# Reshaping an antibody Fv against quinol monooxygenase

The surface of quinol monooxygenase considered here is a helical stretch and a short piece of neighbouring strand. It presents a mixture of charged, polar and hydrophobic side chains to the binder, an antibody Fv. All structures and outcomes below are computed rather than measured, so read every effect on binding as a prediction.

Target sequence: MSTDIHVVAIVEGKPGSAEAIKRIIKPCVEATRLEEGCLQYHLHQDHALSDRFIFIEHWASEAALEKHAQSAPLKEMVKGLSSLTVKPLDVFMLKELY

Starting Fv: VH: QVQLVQSGAEVKKPGASVKVSCKASGYTSNLDADHWVRQAPGQGLEWMGRIFPDNDSTKYAPRLQDRVTMTRDTSTSTVYMELSSLRSEDTAVYYCARDNLFQFDELYWGQGTTVTVSS VL: DVVMTQSPLSLPVTLGQPASISCKSSQSAKDENFVMELNWFQQRPGQSPRRLIYENKERDSGVPDRFSGSGSGTDFTLKISRVEAEDVGVYYCMQHDGPLMTFGQGTRLEIK

This is the structural model for those sequences.
Amino acid sequence: MSTDIHVVAIVEGKPGSAEAIKRIIKPCVEATRLEEGCLQYHLHQDHALSDRFIFIEHWASEAALEKHAQSAPLKEMVKGLSSLTVKPLDVFMLKELY
Amino acid sequence: QVQLVQSGAEVKKPGASVKVSCKASGYTSNLDADHWVRQAPGQGLEWMGRIFPDNDSTKYAPRLQDRVTMTRDTSTSTVYMELSSLRSEDTAVYYCARDNLFQFDELYWGQGTTVTVSS
Amino acid sequence: DVVMTQSPLSLPVTLGQPASISCKSSQSAKDENFVMELNWFQQRPGQSPRRLIYENKERDSGVPDRFSGSGSGTDFTLKISRVEAEDVGVYYCMQHDGPLMTFGQGTRLEIK
Repeated sequence: MSTDIHVVAIVEGKPGSAEAIKRIIKPCVEATRLEEGCLQYHLHQDHALSDRFIFIEHWASEAALEKHAQSAPLKEMVKGLSSLTVKPLDVFMLKELY
Repeated sequence: QVQLVQSGAEVKKPGASVKVSCKASGYTSNLDADHWVRQAPGQGLEWMGRIFPDNDSTKYAPRLQDRVTMTRDTSTSTVYMELSSLRSEDTAVYYCARDNLFQFDELYWGQGTTVTVSS
Repeated sequence: DVVMTQSPLSLPVTLGQPASISCKSSQSAKDENFVMELNWFQQRPGQSPRRLIYENKERDSGVPDRFSGSGSGTDFTLKISRVEAEDVGVYYCMQHDGPLMTFGQGTRLEIK
């Protein structure tokens, strides 16, 4: 039985990068929300660190997440972020416990 | 850099099972996945299935799902593929391969394991 | 669901001449927001597969520039600008379809 998957991804922007990061991410969010199996796909800005952003995602299955990982909007976003972040995105695939 | 080292060649009789191992030098992310791909003599590449080593989630090719099982041993960083009810057409080289969902330039292959099924 | 169809299945080529291999995906190209990555692999006689091209056009590390990938949507091409003796082998295209690695049937390249 396929189980749903929660994902958290952390974007650590370089100093002063916040507006560029938002511009690059927004098209990916819009495209991803249209994907079959995307239940939630939300970007949040850290209150304390304005150049840090966190994706909070919910996918209907691992297969849906795997298909998303192969999408052009995601690949374009990752490429565009590479010069704007201090490190590669931290991505956590999570199982809900409570 | 990830290296994948597979167990040695096997000779089996029809009806037996075979279990092939693939030991990784390490994992870089819980989004790494280990795939198994086989190639019968003179034939093309056939995907058999994949496992995420961190959570044991598996997906198998529909043609093989009744006979294939993939497992892991986290203490030894080893993934296993077991194929049961062997037939002569299961004679093939079996490869493990690793990719990552978000590191698109990463793909590593094991050296291959020859399994021969003969009566 | 995705079927990858290669053409031709057998390709005899004269040394020094170009070669071209076609790969067609059964995946519809109508979903502009979901483009699957195409890969090309080379398997020399007696060896494991080796990736040549990923993300449709990107050469993997150590791959000579006489190899190039092109195409989009459902139609893709691997080209070898000048075939050399060491290029003999079988060439496969591959796309992911979710968890699946879906391979074409292979194209055997031979020197005539």

Binder residues carry the prefix H: for the heavy chain or L: for the light chain, and target residues have no prefix. Numbering runs sequentially along each chain and follows no antibody scheme. Each step makes its swaps in the working design, the best so far, and is compared with it.

## Step 1: L:P99H

L:P99 lies in CDR-L3. Its contacts are unknown, because the starting Fv cannot be placed reliably on the target. Histidine here is predicted to be harmful, and the swap is dropped. The variant's placement is also uncertain. Proline restricts the backbone, so its loss may loosen the loop.

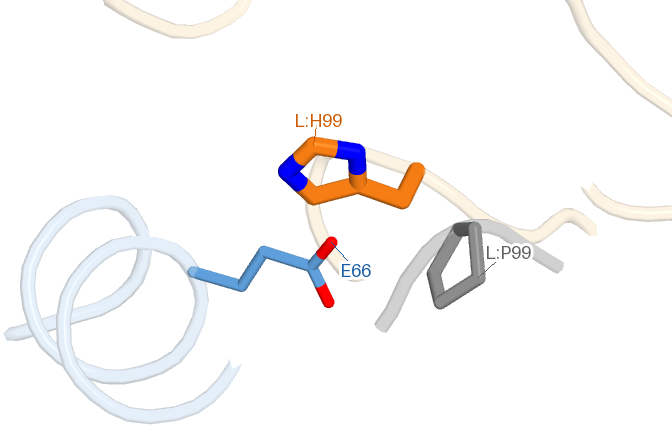
L:P99H near target E66, with the old binder laid onto the new pose; close-ups show the old side chain in gray, the new one in orange and target residues in blue. In every panel, a dashed line is a polar contact in that particular model; the text counts only contacts that most of the models share.

## Step 2: L:F34I and L:P99S

Isoleucine replaces the aromatic L:F34 of CDR-L1, and serine replaces L:P99, neither of which has an established partner. The result is a poorer predicted binder and is set aside. It has no dependable pose, and the cost could come from either swap or both.

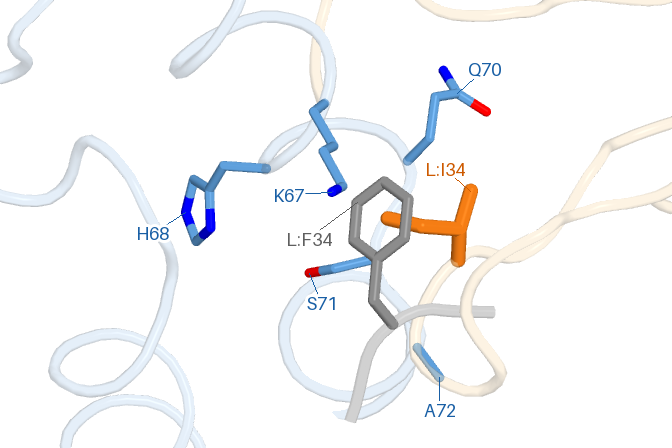
L:F34I with target K67, H68, Q70, S71 and A72.

## Step 3: H:R50K

In CDR-H2, H:R50, whose contacts are unresolved, becomes lysine and keeps its positive charge. This is predicted to be harmful, so arginine stays. No trustworthy contacts emerge, but lysine may be an incomplete substitute for arginine's broad, hydrogen-bonding guanidinium group.

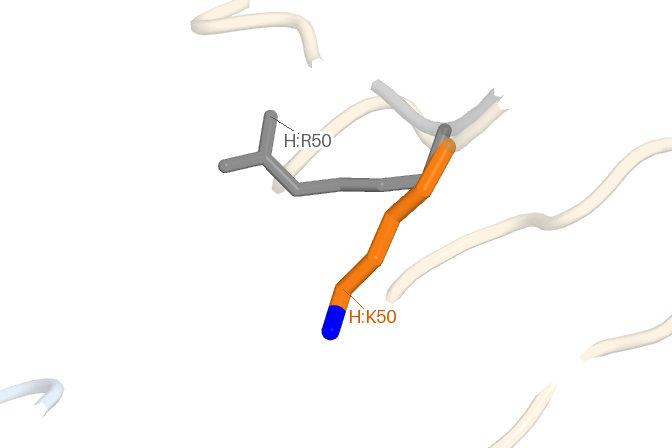
H:R50K, with the old binder laid onto the new pose and no target residue close enough to draw.

## Step 4: H:S57E and L:E37I

This pair adds a negative charge at H:S57 in CDR-H2 and removes one at L:E37 in CDR-L1, both without known partners. The variant is a poorer predicted binder and is discarded. Its position on the target remains unsettled, and the two effects cannot be separated.

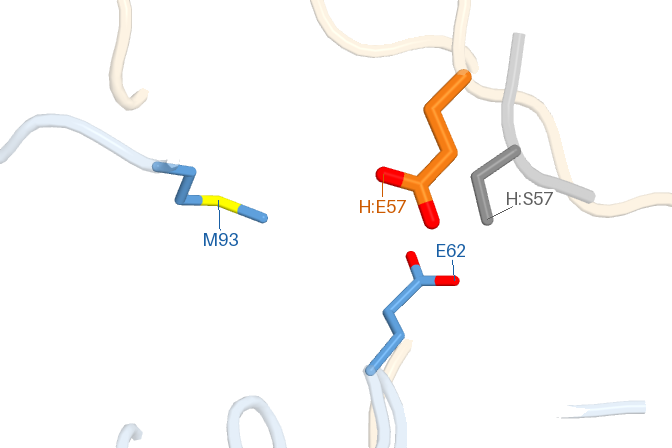
H:S57E with target E62 and M93.

## Step 5: L:E37Y and L:P99N

L:E37 now becomes a bulky tyrosine, while L:P99 becomes a polar asparagine. There are still no old contacts to consult. Together the swaps are predicted to be harmful, and neither is kept. The modeled complex is too uncertain to say why.

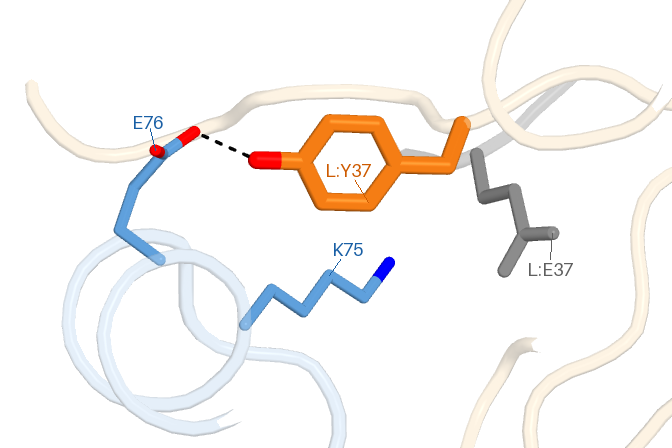
L:E37Y with target K75 and E76, the old binder laid onto the new pose.

## Step 6: H:S57V

Valine trades the hydroxyl of H:S57, which has no assigned contact, for a small branched hydrocarbon. The swap is predicted to be harmless, but it brings no gain and serine remains. The Fv still lacks a well-defined position on the target.

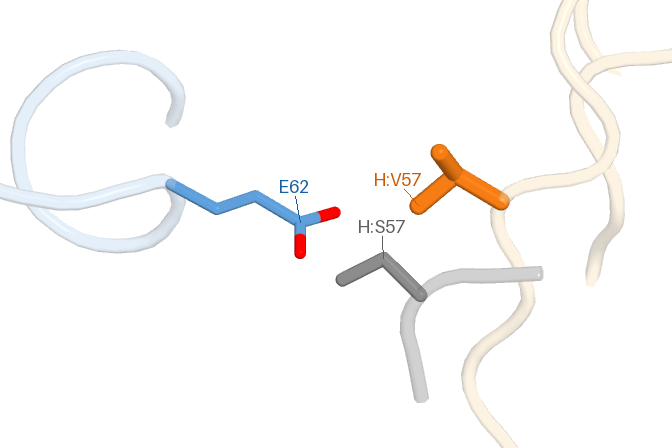
H:S57V with target E62.

## Step 7: L:P99N

Asparagine replaces L:P99 on its own, with the proline's partners still undetermined. A poorer predicted binder results, again without a reliable pose, and the working design stands. This swap is thus unfavorable even without L:E37Y, which fits the idea that proline helps shape CDR-L3.

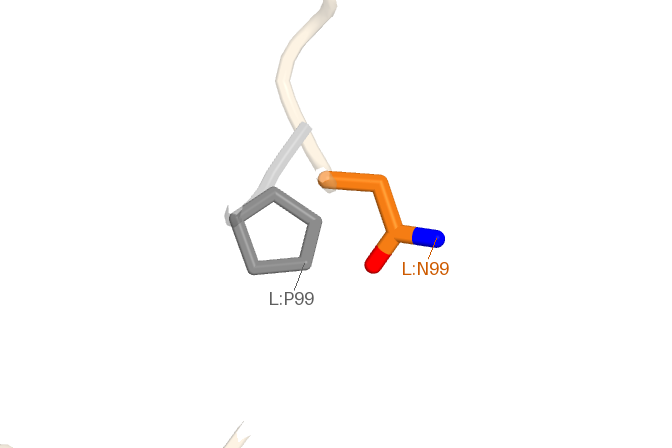
L:P99N, with the old binder laid onto the new pose and no target residue within drawing range.

## Step 8: H:R50N

H:R50, its contacts still unknown, gives way to a shorter, neutral amide. Asparagine is predicted to be harmful and is not adopted. No firm pose explains the loss, although this result and the lysine result together suggest that arginine's reach or shape matters.

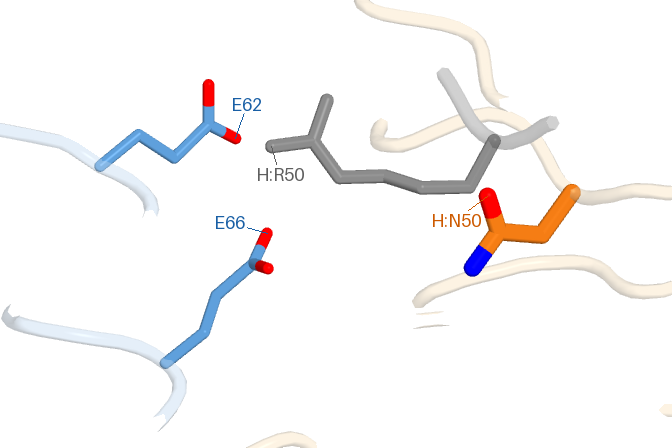
H:R50N with target E62 and E66.

## Step 9: H:L101V

H:L101 sits in CDR-H3 and has no defined partner yet. Valine is also hydrophobic, but it is shorter and branches closer to the backbone. It makes a poorer predicted binder, so leucine is retained. Lost reach is a possible cause, though the placement is too doubtful to confirm it.

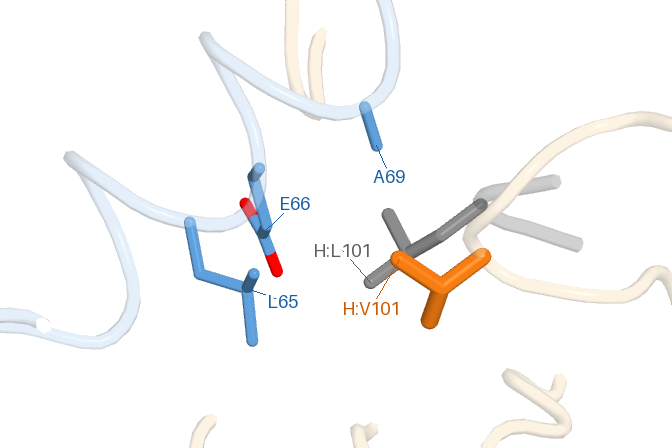
H:L101V with target L65, E66 and A69.

## Step 10: H:D54E and H:F104W

Two side chains of unknown contacts grow: acidic H:D54 in CDR-H2 gains a methylene, and aromatic H:F104 in CDR-H3 becomes tryptophan. The pair is predicted to be helpful, and both swaps enter the working design.

The Fv now has an interpretable pose. H:W104 rests against L74, K75 and V78 and forms a hydrogen bond to the backbone of A69, while H:E54 makes no consistent contact. An indole suits this site because it offers both a broad nonpolar face and an NH donor, which phenylalanine lacks. The contacts point toward tryptophan, but neither swap is tested alone, so the gain belongs to the pair.

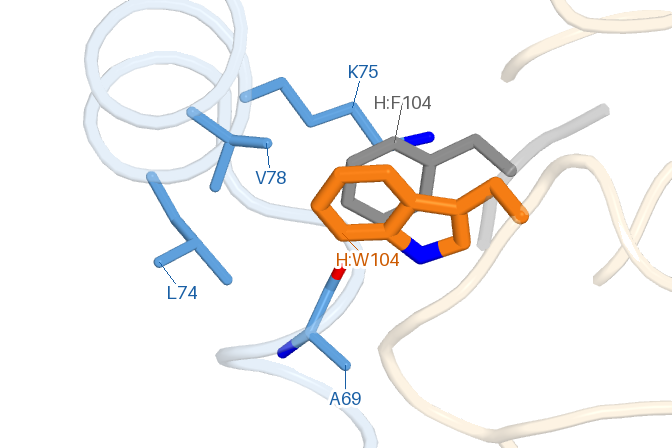
H:F104W with target A69, L74, K75 and V78.

## Step 11: H:S29P

Proline replaces H:S29, a CDR-H1 residue with no lasting contact with the target. The change is predicted to be harmless, and with nothing gained it is left behind. Proline does not engage the target either. Elsewhere, a hydrogen bond from H:N55 to E62 disappears, which suggests that this bond contributes little.

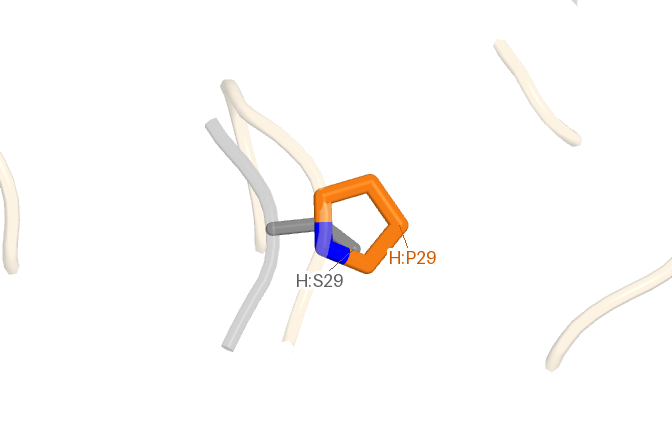
H:S29P, with no target residue near enough to show.

## Step 12: L:G98Y

L:G98 in CDR-L3 forms a hydrogen bond to Q70 through its backbone. Putting tyrosine here gives a better predicted binder, which becomes the working design.

L:Y98 keeps the backbone bond and lays its side chain against E66 and Q70. L:N33 also gains contact with P73, while H:N55 loses its bond to E62 and L:E37 its packing against K75. The ring probably helps by covering helix surface that glycine leaves bare. Even polar side chains such as glutamate and glutamine have methylene groups for a ring to lean on.

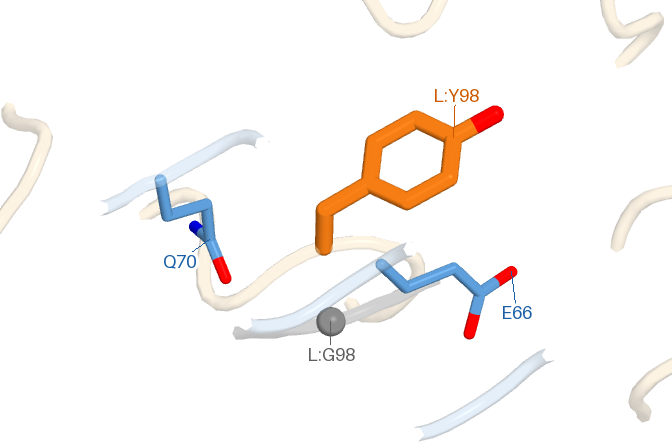
L:G98Y with target E66 and Q70.

## Step 13: H:F102R and L:D31I

H:F102 in CDR-H3, which nestles among L65, A69, L74 and V91, becomes arginine. L:D31 in CDR-L1, which only grazes K67, becomes isoleucine. This variant is a far poorer predicted binder and is rejected.

The Fv can no longer be placed with confidence. A likely reason is that arginine brings a charge into a hydrophobic patch, where little repays the cost of shedding water. The light-chain swap may also contribute.

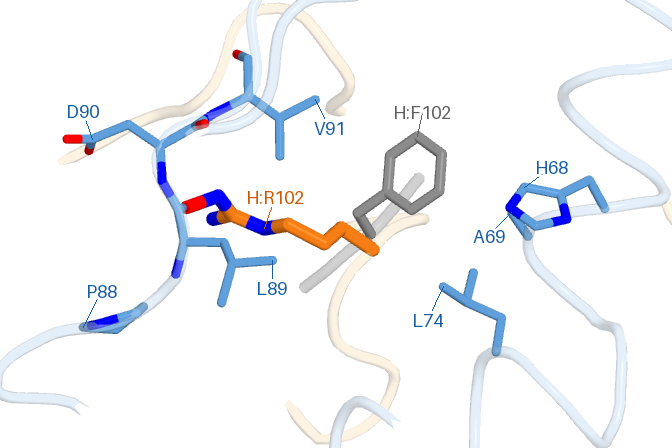
H:F102R with target residues including A69, L74, D90 and V91.

## Step 14: H:F52Y

H:F52 in CDR-H2 lies against E62, and tyrosine adds a hydroxyl to the tip of its ring. The addition is predicted to be helpful and is carried forward. H:Y52 preserves the contact with E62 and gains a hydrogen bond to E66. The benefit plausibly comes from supplying a donor to a nearby carboxylate without giving up any packing.

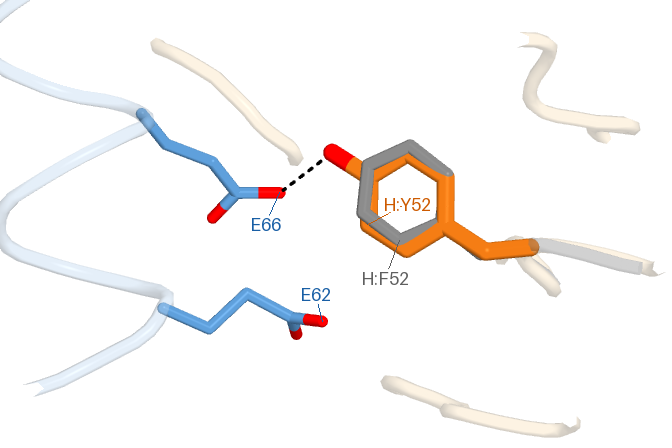
H:F52Y with target E62 and E66.

## Step 15: H:S57R

In the working design, H:S57 forms a hydrogen bond to E62. Swapping it for arginine is predicted to be harmless but no improvement, so serine stays. H:R57 lies along E62 and makes a salt bridge with it. The cost of desolvating and ordering a long side chain may cancel that attraction. Since valine also made little difference earlier, this position may simply contribute little.

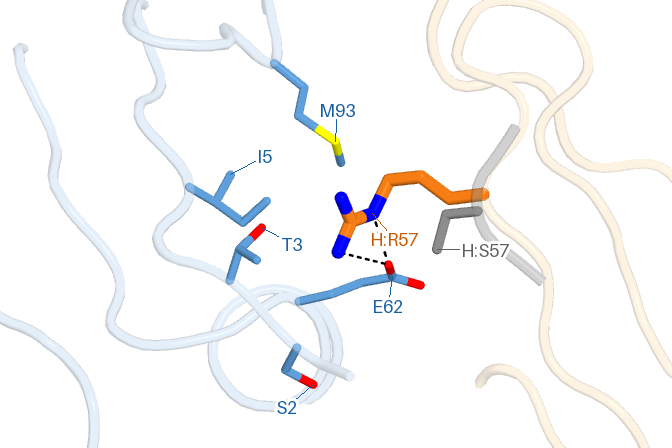
H:S57R with target S2, T3, I5, E62 and M93.

## Step 16: H:Y52I and H:W104S

Isoleucine replaces H:Y52, which touches E62 and bonds to E66. Serine replaces H:W104, which covers L74, K75 and V78 and bonds to the A69 backbone. The combination is predicted to be very harmful, and both aromatic residues are retained.

H:I52 only brushes the two glutamates, and H:S104 is left with a hydrogen bond to K75. L:E37 loses its packing against Q70, and new contacts of H:N30 with F92 and H:Q103 with P88 do not compensate. The smaller side chains probably give up too much fitted surface, though the share due to each is unknown.

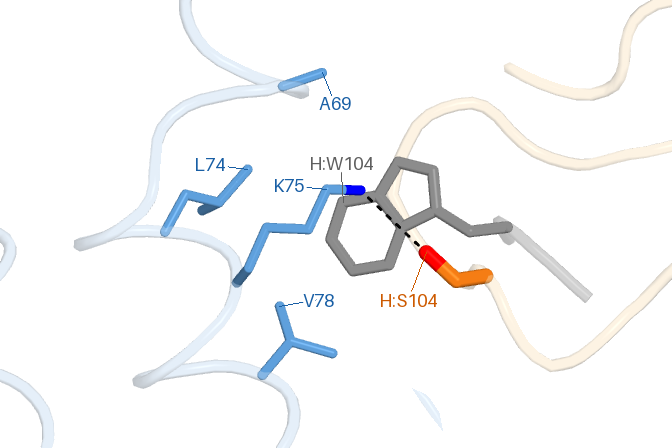
H:W104S with target A69, L74, K75 and V78.

## Step 17: L:H96L

L:H96 in CDR-L3 uses its backbone to form a hydrogen bond with Q70. With leucine in its place, the Fv is a better predicted binder, and the swap is kept.

The backbone bond persists, and L:E37 shifts from packing against Q70 to hydrogen bonding with it. Leucine makes no new target contact, so its own contacts do not explain the gain. It may act indirectly by adjusting its neighbours.

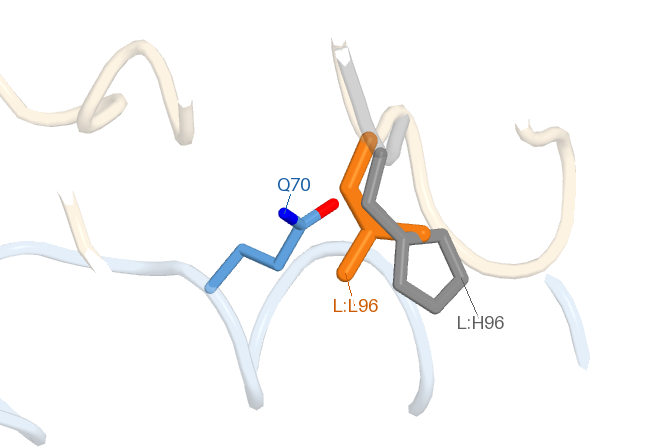
L:H96L with target Q70.

## The resulting design

The best design overall carries H:F52Y, H:D54E, H:F104W, L:H96L and L:G98Y. It is a far better predicted binder than the starting Fv, and its interface is modeled with moderate confidence.

Final Fv: VH: QVQLVQSGAEVKKPGASVKVSCKASGYTSNLDADHWVRQAPGQGLEWMGRIYPENDSTKYAPRLQDRVTMTRDTSTSTVYMELSSLRSEDTAVYYCARDNLFQWDELYWGQGTTVTVSS VL: DVVMTQSPLSLPVTLGQPASISCKSSQSAKDENFVMELNWFQQRPGQSPRRLIYENKERDSGVPDRFSGSGSGTDFTLKISRVEAEDVGVYYCMQLDYPLMTFGQGTRLEIK

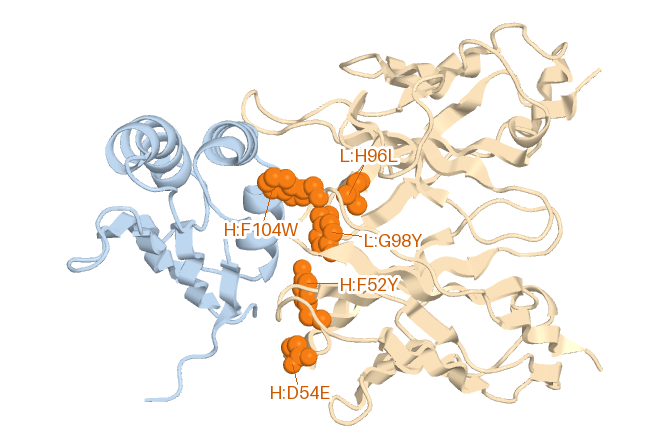
The whole final complex, with the target in pale blue, the binder in pale orange and the side chains that differ from the start as orange spheres.

## What this target wants from a binder

The predictions favor large hydrophobic side chains in CDR-H3, facing the patch formed by L65, A69, L74, V78 and V91. H:L101, H:F102 and H:W104 cover it, and the tryptophan also bonds to the target backbone. On the adjoining strand, H:L31 meets V91 and M93, and H:N30 bonds to the backbone of M93.

At the acidic pair E62 and E66, the models favor a well-placed positive charge and hydrogen-bonding aromatics. H:R50 forms salt bridges with both, which may explain in hindsight why lysine and asparagine fall short. H:Y52 bonds to E66, and L:Y98 and L:P99 rest against it. A further positive charge in place of H:S57 brings no predicted benefit.

The light chain supplies polar partners farther along the helical stretch. Q70 bonds to L:E37 and to the backbones of L:L96 and L:Y98, while K75 pairs with the acidic L:E37 and L:E55. L:N33, L:F34 and L:V35 line the surface at K67, A72 and P73.

The predictions argue against shortening H:L101 or replacing H:R50 or L:P99. They also disfavor removing L:E37 or L:F34, though only paired swaps test these. The largest predicted losses, also from pairs, come with placing a charge at H:F102 or stripping the rings from H:Y52 and H:W104, so the favored binder keeps those positions aromatic.